User: The target is a thioesterase from Actinomycetes.

Target sequence: MTTPLLDTFGAVKRLDIHFDDLDPVGVVHNARYAILLERAISLFWHEHGMSFVDSRPSDPDMVAVVREFAITFLAPIRSTGPIDVHFWLDKLGTSSAVYGFRFLSVDHDTAYAEGRRVMVKIDPQTGQPSPWSEQANAIGSTLLR

Starting minibinder: MTEIIEEADTHAEAERAAYELSYEFLSDFGYPDTDGTIVVRFRFRRLDNGKVELVATVEAEPR

Folding the sequences together gives this model.
Amino acid sequence: MTTPLLDTFGAVKRLDIHFDDLDPVGVVHNARYAILLERAISLFWHEHGMSFVDSRPSDPDMVAVVREFAITFLAPIRSTGPIDVHFWLDKLGTSSAVYGFRFLSVDHDTAYAEGRRVMVKIDPQTGQPSPWSEQANAIGSTLLR
Amino acid sequence: MTEIIEEADTHAEAERAAYELSYEFLSDFGYPDTDGTIVVRFRFRRLDNGKVELVATVEAEPR
């Protein structure tokens, strides 16, 4: 019998801010937040067997596009070193996924940024939304808030 | 609120344009030396001609 997790939702990935993530005034460049979020989410999917091999995704469900990205800049990141990226799904639709996210200090006392990212799986031949695979739905359901 | 609408040939180009607009938006509001919050939103839509439309908005509010 497996005891369900309580009080926990989504996933947290620890990333390092490097010197080249900083802009000339010494804070993380605002464009880097989208890249950092993608890295955090990709680490989660990689741990579940969905990776990129020989310049190709290991699963067709890794091919999706951003439909919407919204970010609130709460406090700048002024230091190199570790941060935590907390993300979850607010919705997992037939061909869409609505991520929520936060960028946090490692003690979780400071929120640097927060927002949402809407992904849509696209059939590359038709350009139309196409359903997530059974594997993607199963894995993605563990991120639901 | 400021809204800008642009088109690009590919989704990747539209995303790059969005990041350039985001940098300009934040600079216009004095980031990182602001006392409030800044909210940036991007929406992407594939057009019938195969190009990608970007709608970018920015808002700033006191904390």

Every structure and binding effect discussed here is a computed prediction, not a measurement.

What happens when the binder takes T to L at position 37, V to Q at 39, V to R at 40 and R to F at 63?

Reply: This variant is far inferior to the starting design, our reference, by the score, and has no reliable pose. In the reference, binder V39 rests on target T72, while V40 pairs its backbone with target I71 and lies against F73. A charged arginine may suit that greasy spot poorly, though no mutation is isolated.

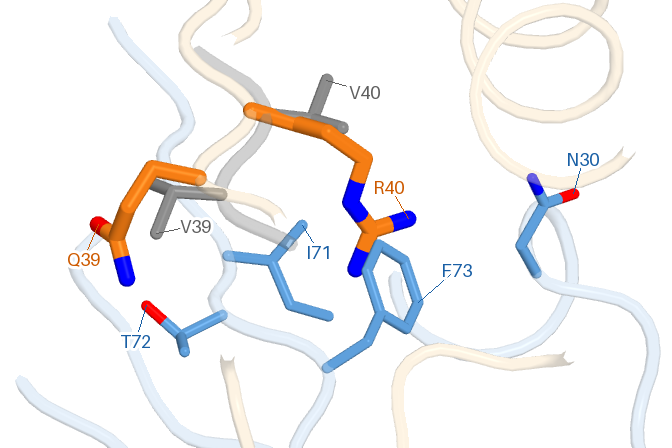
V to R at position 40 and V to Q at 39, overlaid on the reference pose near target N30, I71, T72 and F73, with old side chains gray, new ones orange and target residues blue. Only one of the repeated predictions is pictured each time, with dashes for its possible hydrogen bonds; a bond that most other predictions lack is treated as absent in the text.

User: What about H to N at position 11, Y to T at 19, L to G at 26 and I to V at 38?

Reply: It is inferior by the score. The smaller helix residues give up contact: position 11 loses target V66, 19 loses A34, and 26 loses F73. Binder V38 gains packing on target F73, apparently too little to compensate.

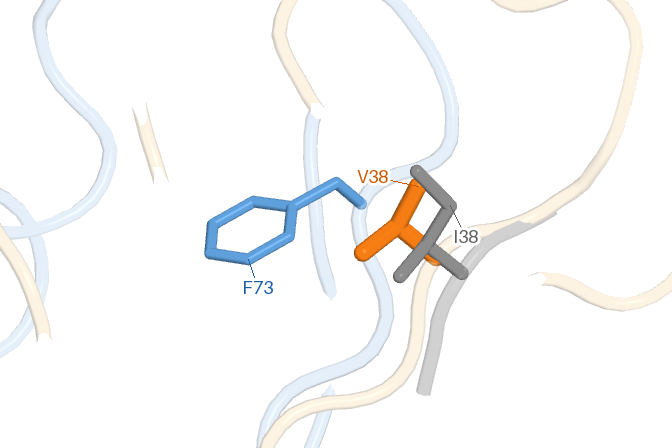
I to V at position 38, with target F73.

User: And H to E at position 11, Y to T at 19, L to F at 26 and F to L at 42?

Reply: The score ranks it far inferior, and its placement is uncertain. The replaced side chains all touch the target in the reference, including binder F42 on target F69. Losing that aromatic pairing could be part of the cost.

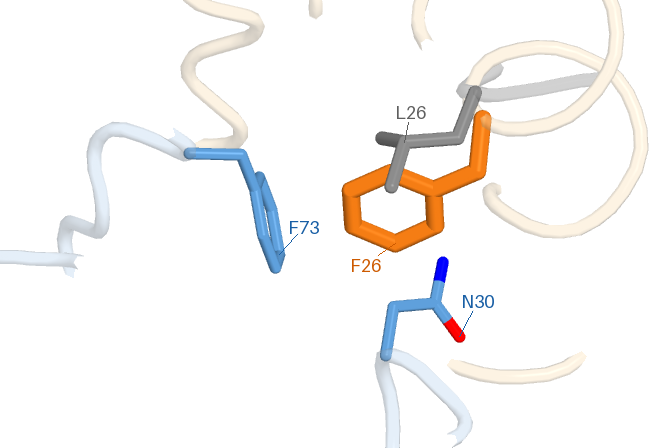
L to F at position 26, overlaid on the reference pose near target N30 and F73.

User: Next is Y to W at position 23, L to M at 26, V to T at 39 and R to M at 63.

Reply: By the score it is about level, so the reference stays. Binder W23 keeps target H29 but loses N30, M26 packs as leucine does, and T39 adds a hydrogen bond to target T72. These largely conservative swaps seem tolerated.

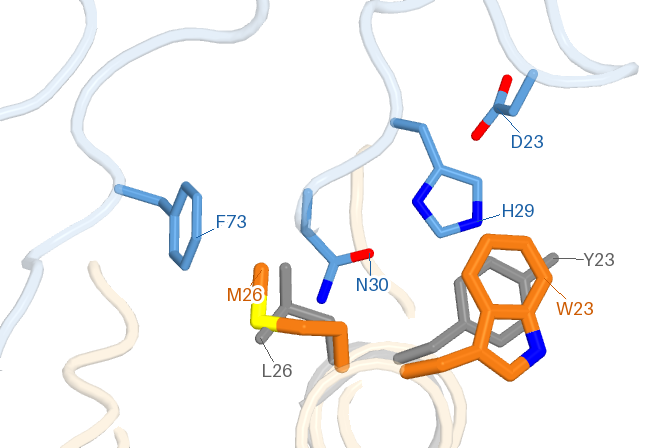
Y to W at position 23 and L to M at 26, with target D23, H29, N30 and F73.

User: How about Y to R at position 23, P to E at 32, I to E at 38 and F to L at 42?

Reply: Far inferior by the score, with no dependable pose. The reference's P32 nestles against target V25, V27 and P76, and its I38 pairs with the backbone of target F73. Glutamates plausibly fit such nonpolar surroundings badly.

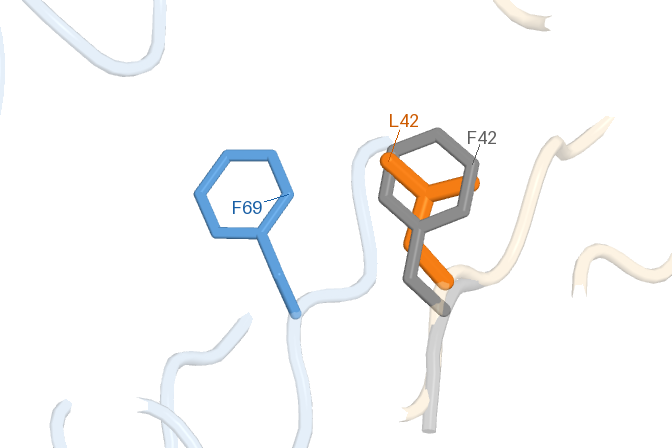
F to L at position 42, overlaid on the reference pose near target F69.

User: What of S to N at position 22, Y to F at 31, R to Y at 41 and R to L at 43?

Reply: This too is far inferior by the score, and no trustworthy complex emerges. In the reference, binder S22 hydrogen bonds to target N30, Y31 touches F73 and P76, and the arginines lie on A70 and E68. Which replacement matters is unclear.

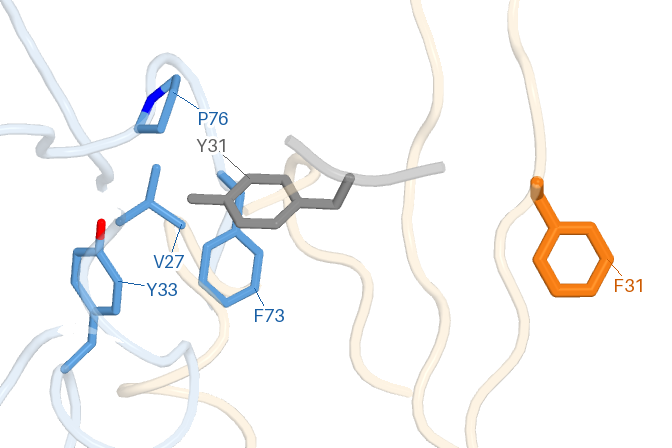
Y to F at position 31, overlaid on the reference pose near target V27, Y33, F73 and P76.

User: And T to V at position 37 with R to D at 45?

Reply: The pair is superior by the score and becomes the reference. Binder T37 only grazes the target strand, whereas V37 packs against its T72 and L74. Trading a hydroxyl for a methyl likely suits that surface. Binder D45 merely brushes target R67, but may contribute.

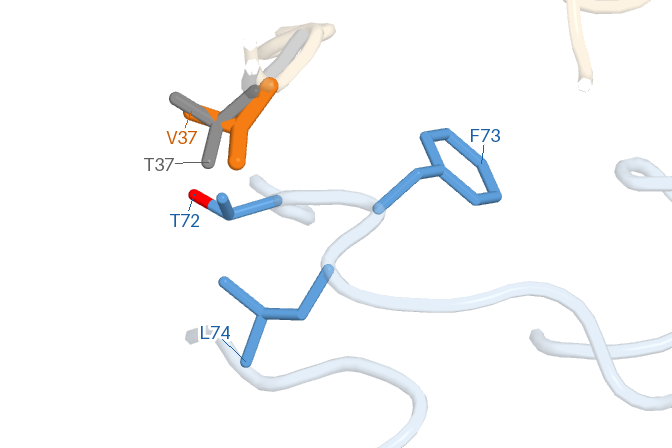
T to V at position 37, with target T72, F73 and L74.

User: Then Y to I at position 19, D to K at 33, I to L at 38 and R to N at 46?

Reply: The result is far inferior by the score. The pose shifts: position 19 leaves target A31 and A34, position 46 loses its hydrogen bonds to the backbone of target T126 and G127, and binder Y31 comes off F73 and P76. Binder L38 preserves the strand pairing.

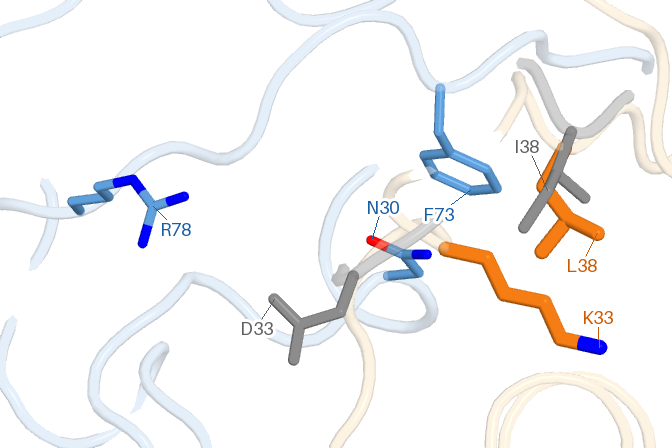
I to L at position 38 and D to K at 33, with target N30, F73 and R78.

User: What about Y to S at position 19, Y to D at 23, R to P at 46 and A to R at 60?

Reply: This variant is superior by the score, and all its mutations carry forward. Binder Y23 lies on target H29 and bonds to N30 through backbone, while D23 hydrogen bonds to H29 and the backbone of N30 and A31. A carboxylate often caps a helix's start this way, which may explain the gain. Binder P46 moves onto target R67, S19 scarcely reaches the target, and R60 makes no lasting contact.

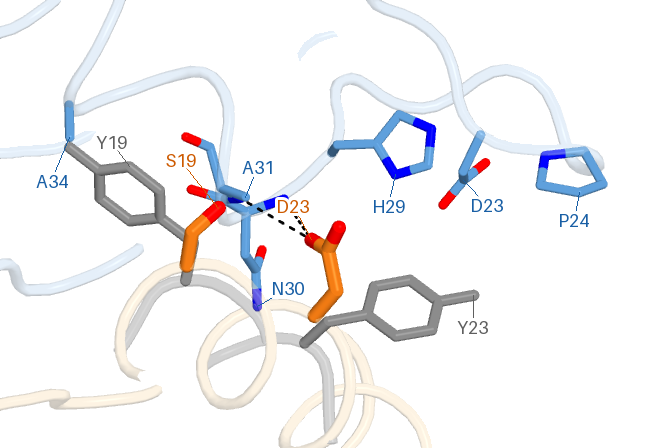
Y to D at position 23 and Y to S at 19, with target D23, P24, H29, N30, A31 and A34.

User: And D to L at position 23 with P to L at 32?

Reply: By the score, far inferior. Binder L23 cannot make the aspartate's hydrogen bonds and keeps only target A31. Binder P32, now seated against target F73, L74, A75 and P76, gives way to a leucine with no stable contact. Either loss could matter.

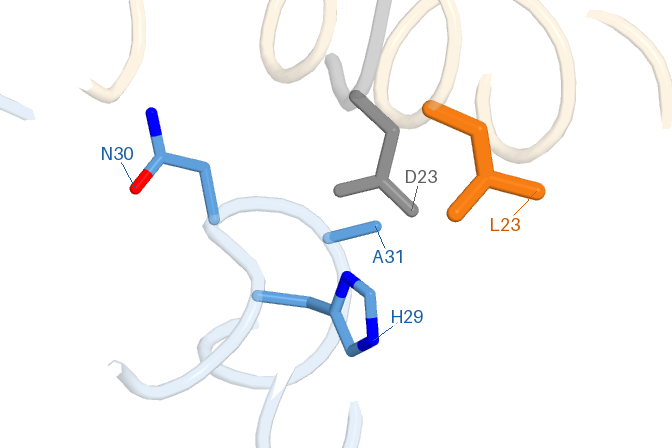
D to L at position 23, with target H29, N30 and A31.

User: How does E to S at position 15, L to F at 26, P to L at 32 and R to E at 43 fare?

Reply: It comes out far inferior by the score. Binder F26 gains contact with target N30, but L32 only skims target L74, and binder S22 lets go of N30. Proline's compact, rigid ring may be what seats the loop.

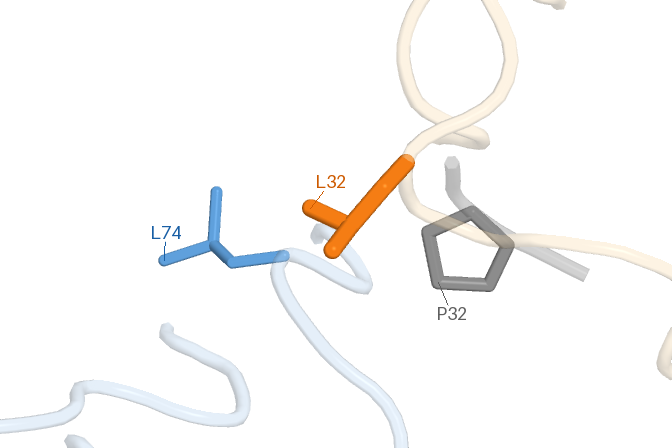
P to L at position 32 near target L74, with the old binder overlaid on the new pose.

User: And L to Q at position 26 with P to V at 32?

Reply: The score puts it inferior, by a smaller margin. Binder V32 retains target F73, L74 and A75 but misses P76. Binder Q26 hydrogen bonds to target N30 while binder S22 and D23 each lose a bond there, so it may simply be competing with them.

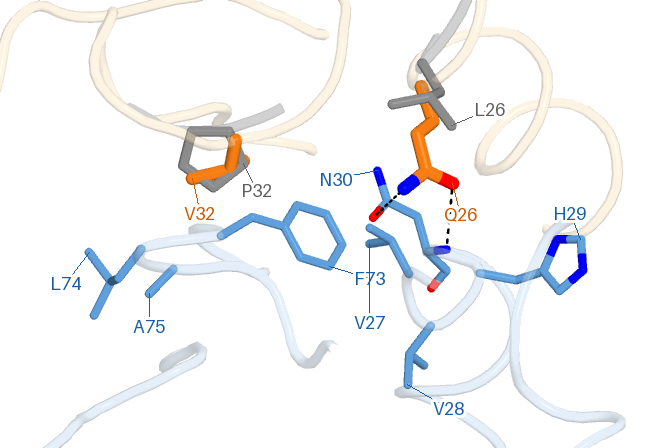
P to V at position 32 and L to Q at 26, with target V27, H29, N30, F73, L74 and A75.

User: Next, Y to I at position 31, R to K at 41, F to Y at 42 and F to L at 44?

Reply: That is far inferior by the score. Binder I31 loses the tyrosine's hydrogen bond to target D23 and its packing on V27. Binder L44 keeps the backbone pairing but no longer packs on target V66 and R67. Both aromatic rings may matter, since binder K41 and Y42 keep the old contacts.

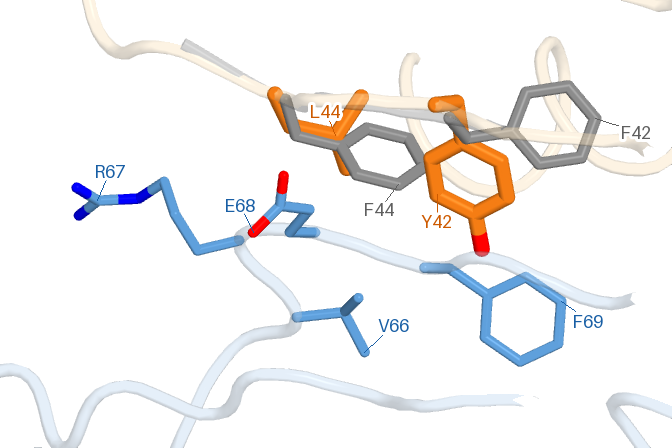
F to Y at position 42 and F to L at 44, with target V66, R67, E68 and F69.

User: What about H to D at position 11, D to Y at 23, L to G at 26 and I to V at 38?

Reply: It roughly ties by the score and is not kept. Binder Y23 gives up the aspartate's hydrogen bonds, while D11 trades target V66 for a salt bridge to R67, perhaps offsetting that. Binder G26 and V38 change little. Aspartate at 23 is therefore not indispensable.

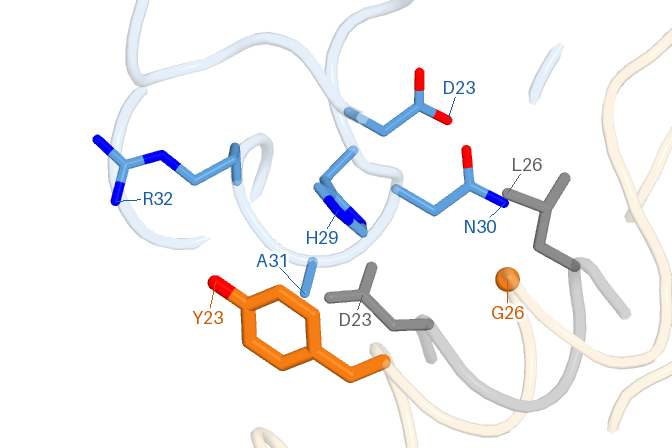
D to Y at position 23 and L to G at 26, with target D23, H29, N30, A31 and R32.

User: And V to M at position 40 with R to V at 43?

Reply: Superior by the score, this becomes the reference. Binder M40 keeps valine's contacts with target I71 and F73, and may fill the space better. Binder V43 hardly touches the target, but R41 now forms a salt bridge with target E68. An inferior variant also has that bridge, so it cannot be sufficient.

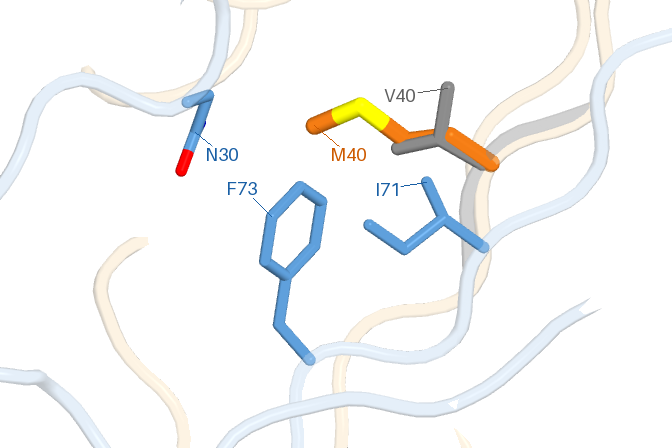
V to M at position 40, with target N30, I71 and F73.

User: What happens with D to E at position 23, F to Y at 42, F to K at 44 and D to S at 45?

Reply: The variant is far inferior by the score. Binder E23 keeps the charge but loses the hydrogen bonds, perhaps through its extra length. Binder Y42 still touches target F69, and K44 bonds to the backbone of V66, but both bring polarity to a nonpolar patch. Binder M40 also slips off target F73.

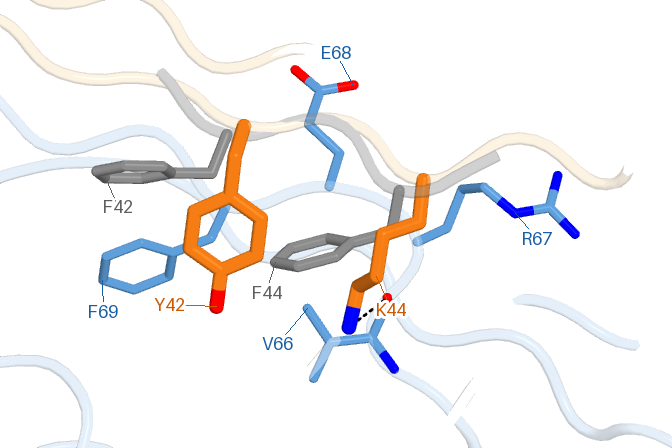
F to K at position 44 and F to Y at 42, with target V66, R67, E68 and F69.

User: Which design is best overall, and what does this target want?

Reply: The best is the variant that introduces M40 and V43, far superior to the start by the score, with a confidently predicted interface. It also carries S19, D23, V37, D45, P46 and R60.

Final sequence: MTEIIEEADTHAEAERAASELSDEFLSDFGYPDTDGVIVMRFVFDPLDNGKVELVATVEREPR

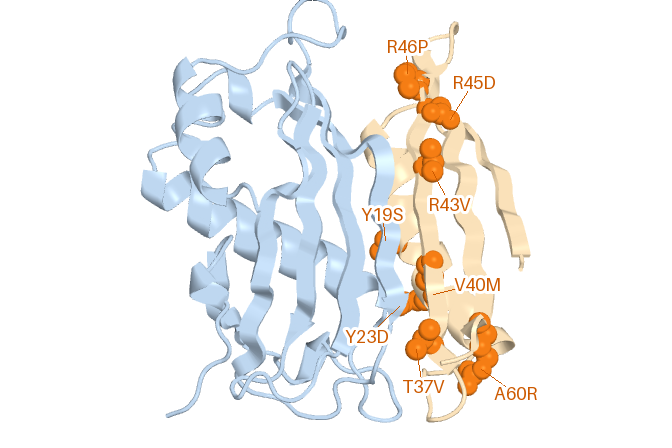
The final complex, with the target pale blue, the binder pale orange and side chains that differ from the start as orange spheres.

The predictions favor a binder strand whose positions 38, 40, 42 and 44 pair with the backbone of target F73, I71, F69 and R67. They prefer nonpolar side chains along it: valine at 37, isoleucine or valine at 38, methionine at 40, and phenylalanine at 42 and 44, with R41 reaching target E68.

On the binder's helix, they favor H11 against target V65 and V66, and short polar S22 and D23 against target H29, N30 and A31, though tyrosine at 23 can work. In the loop, they favor Y31 for target D23 and V27, and P32 for target F73 through P76.

They disfavor charge at binder positions 38, 40 and 44, and replacing S22, Y31, P32, F42 or F44. Every variant doing so is inferior, although each carries other mutations that may share the cost.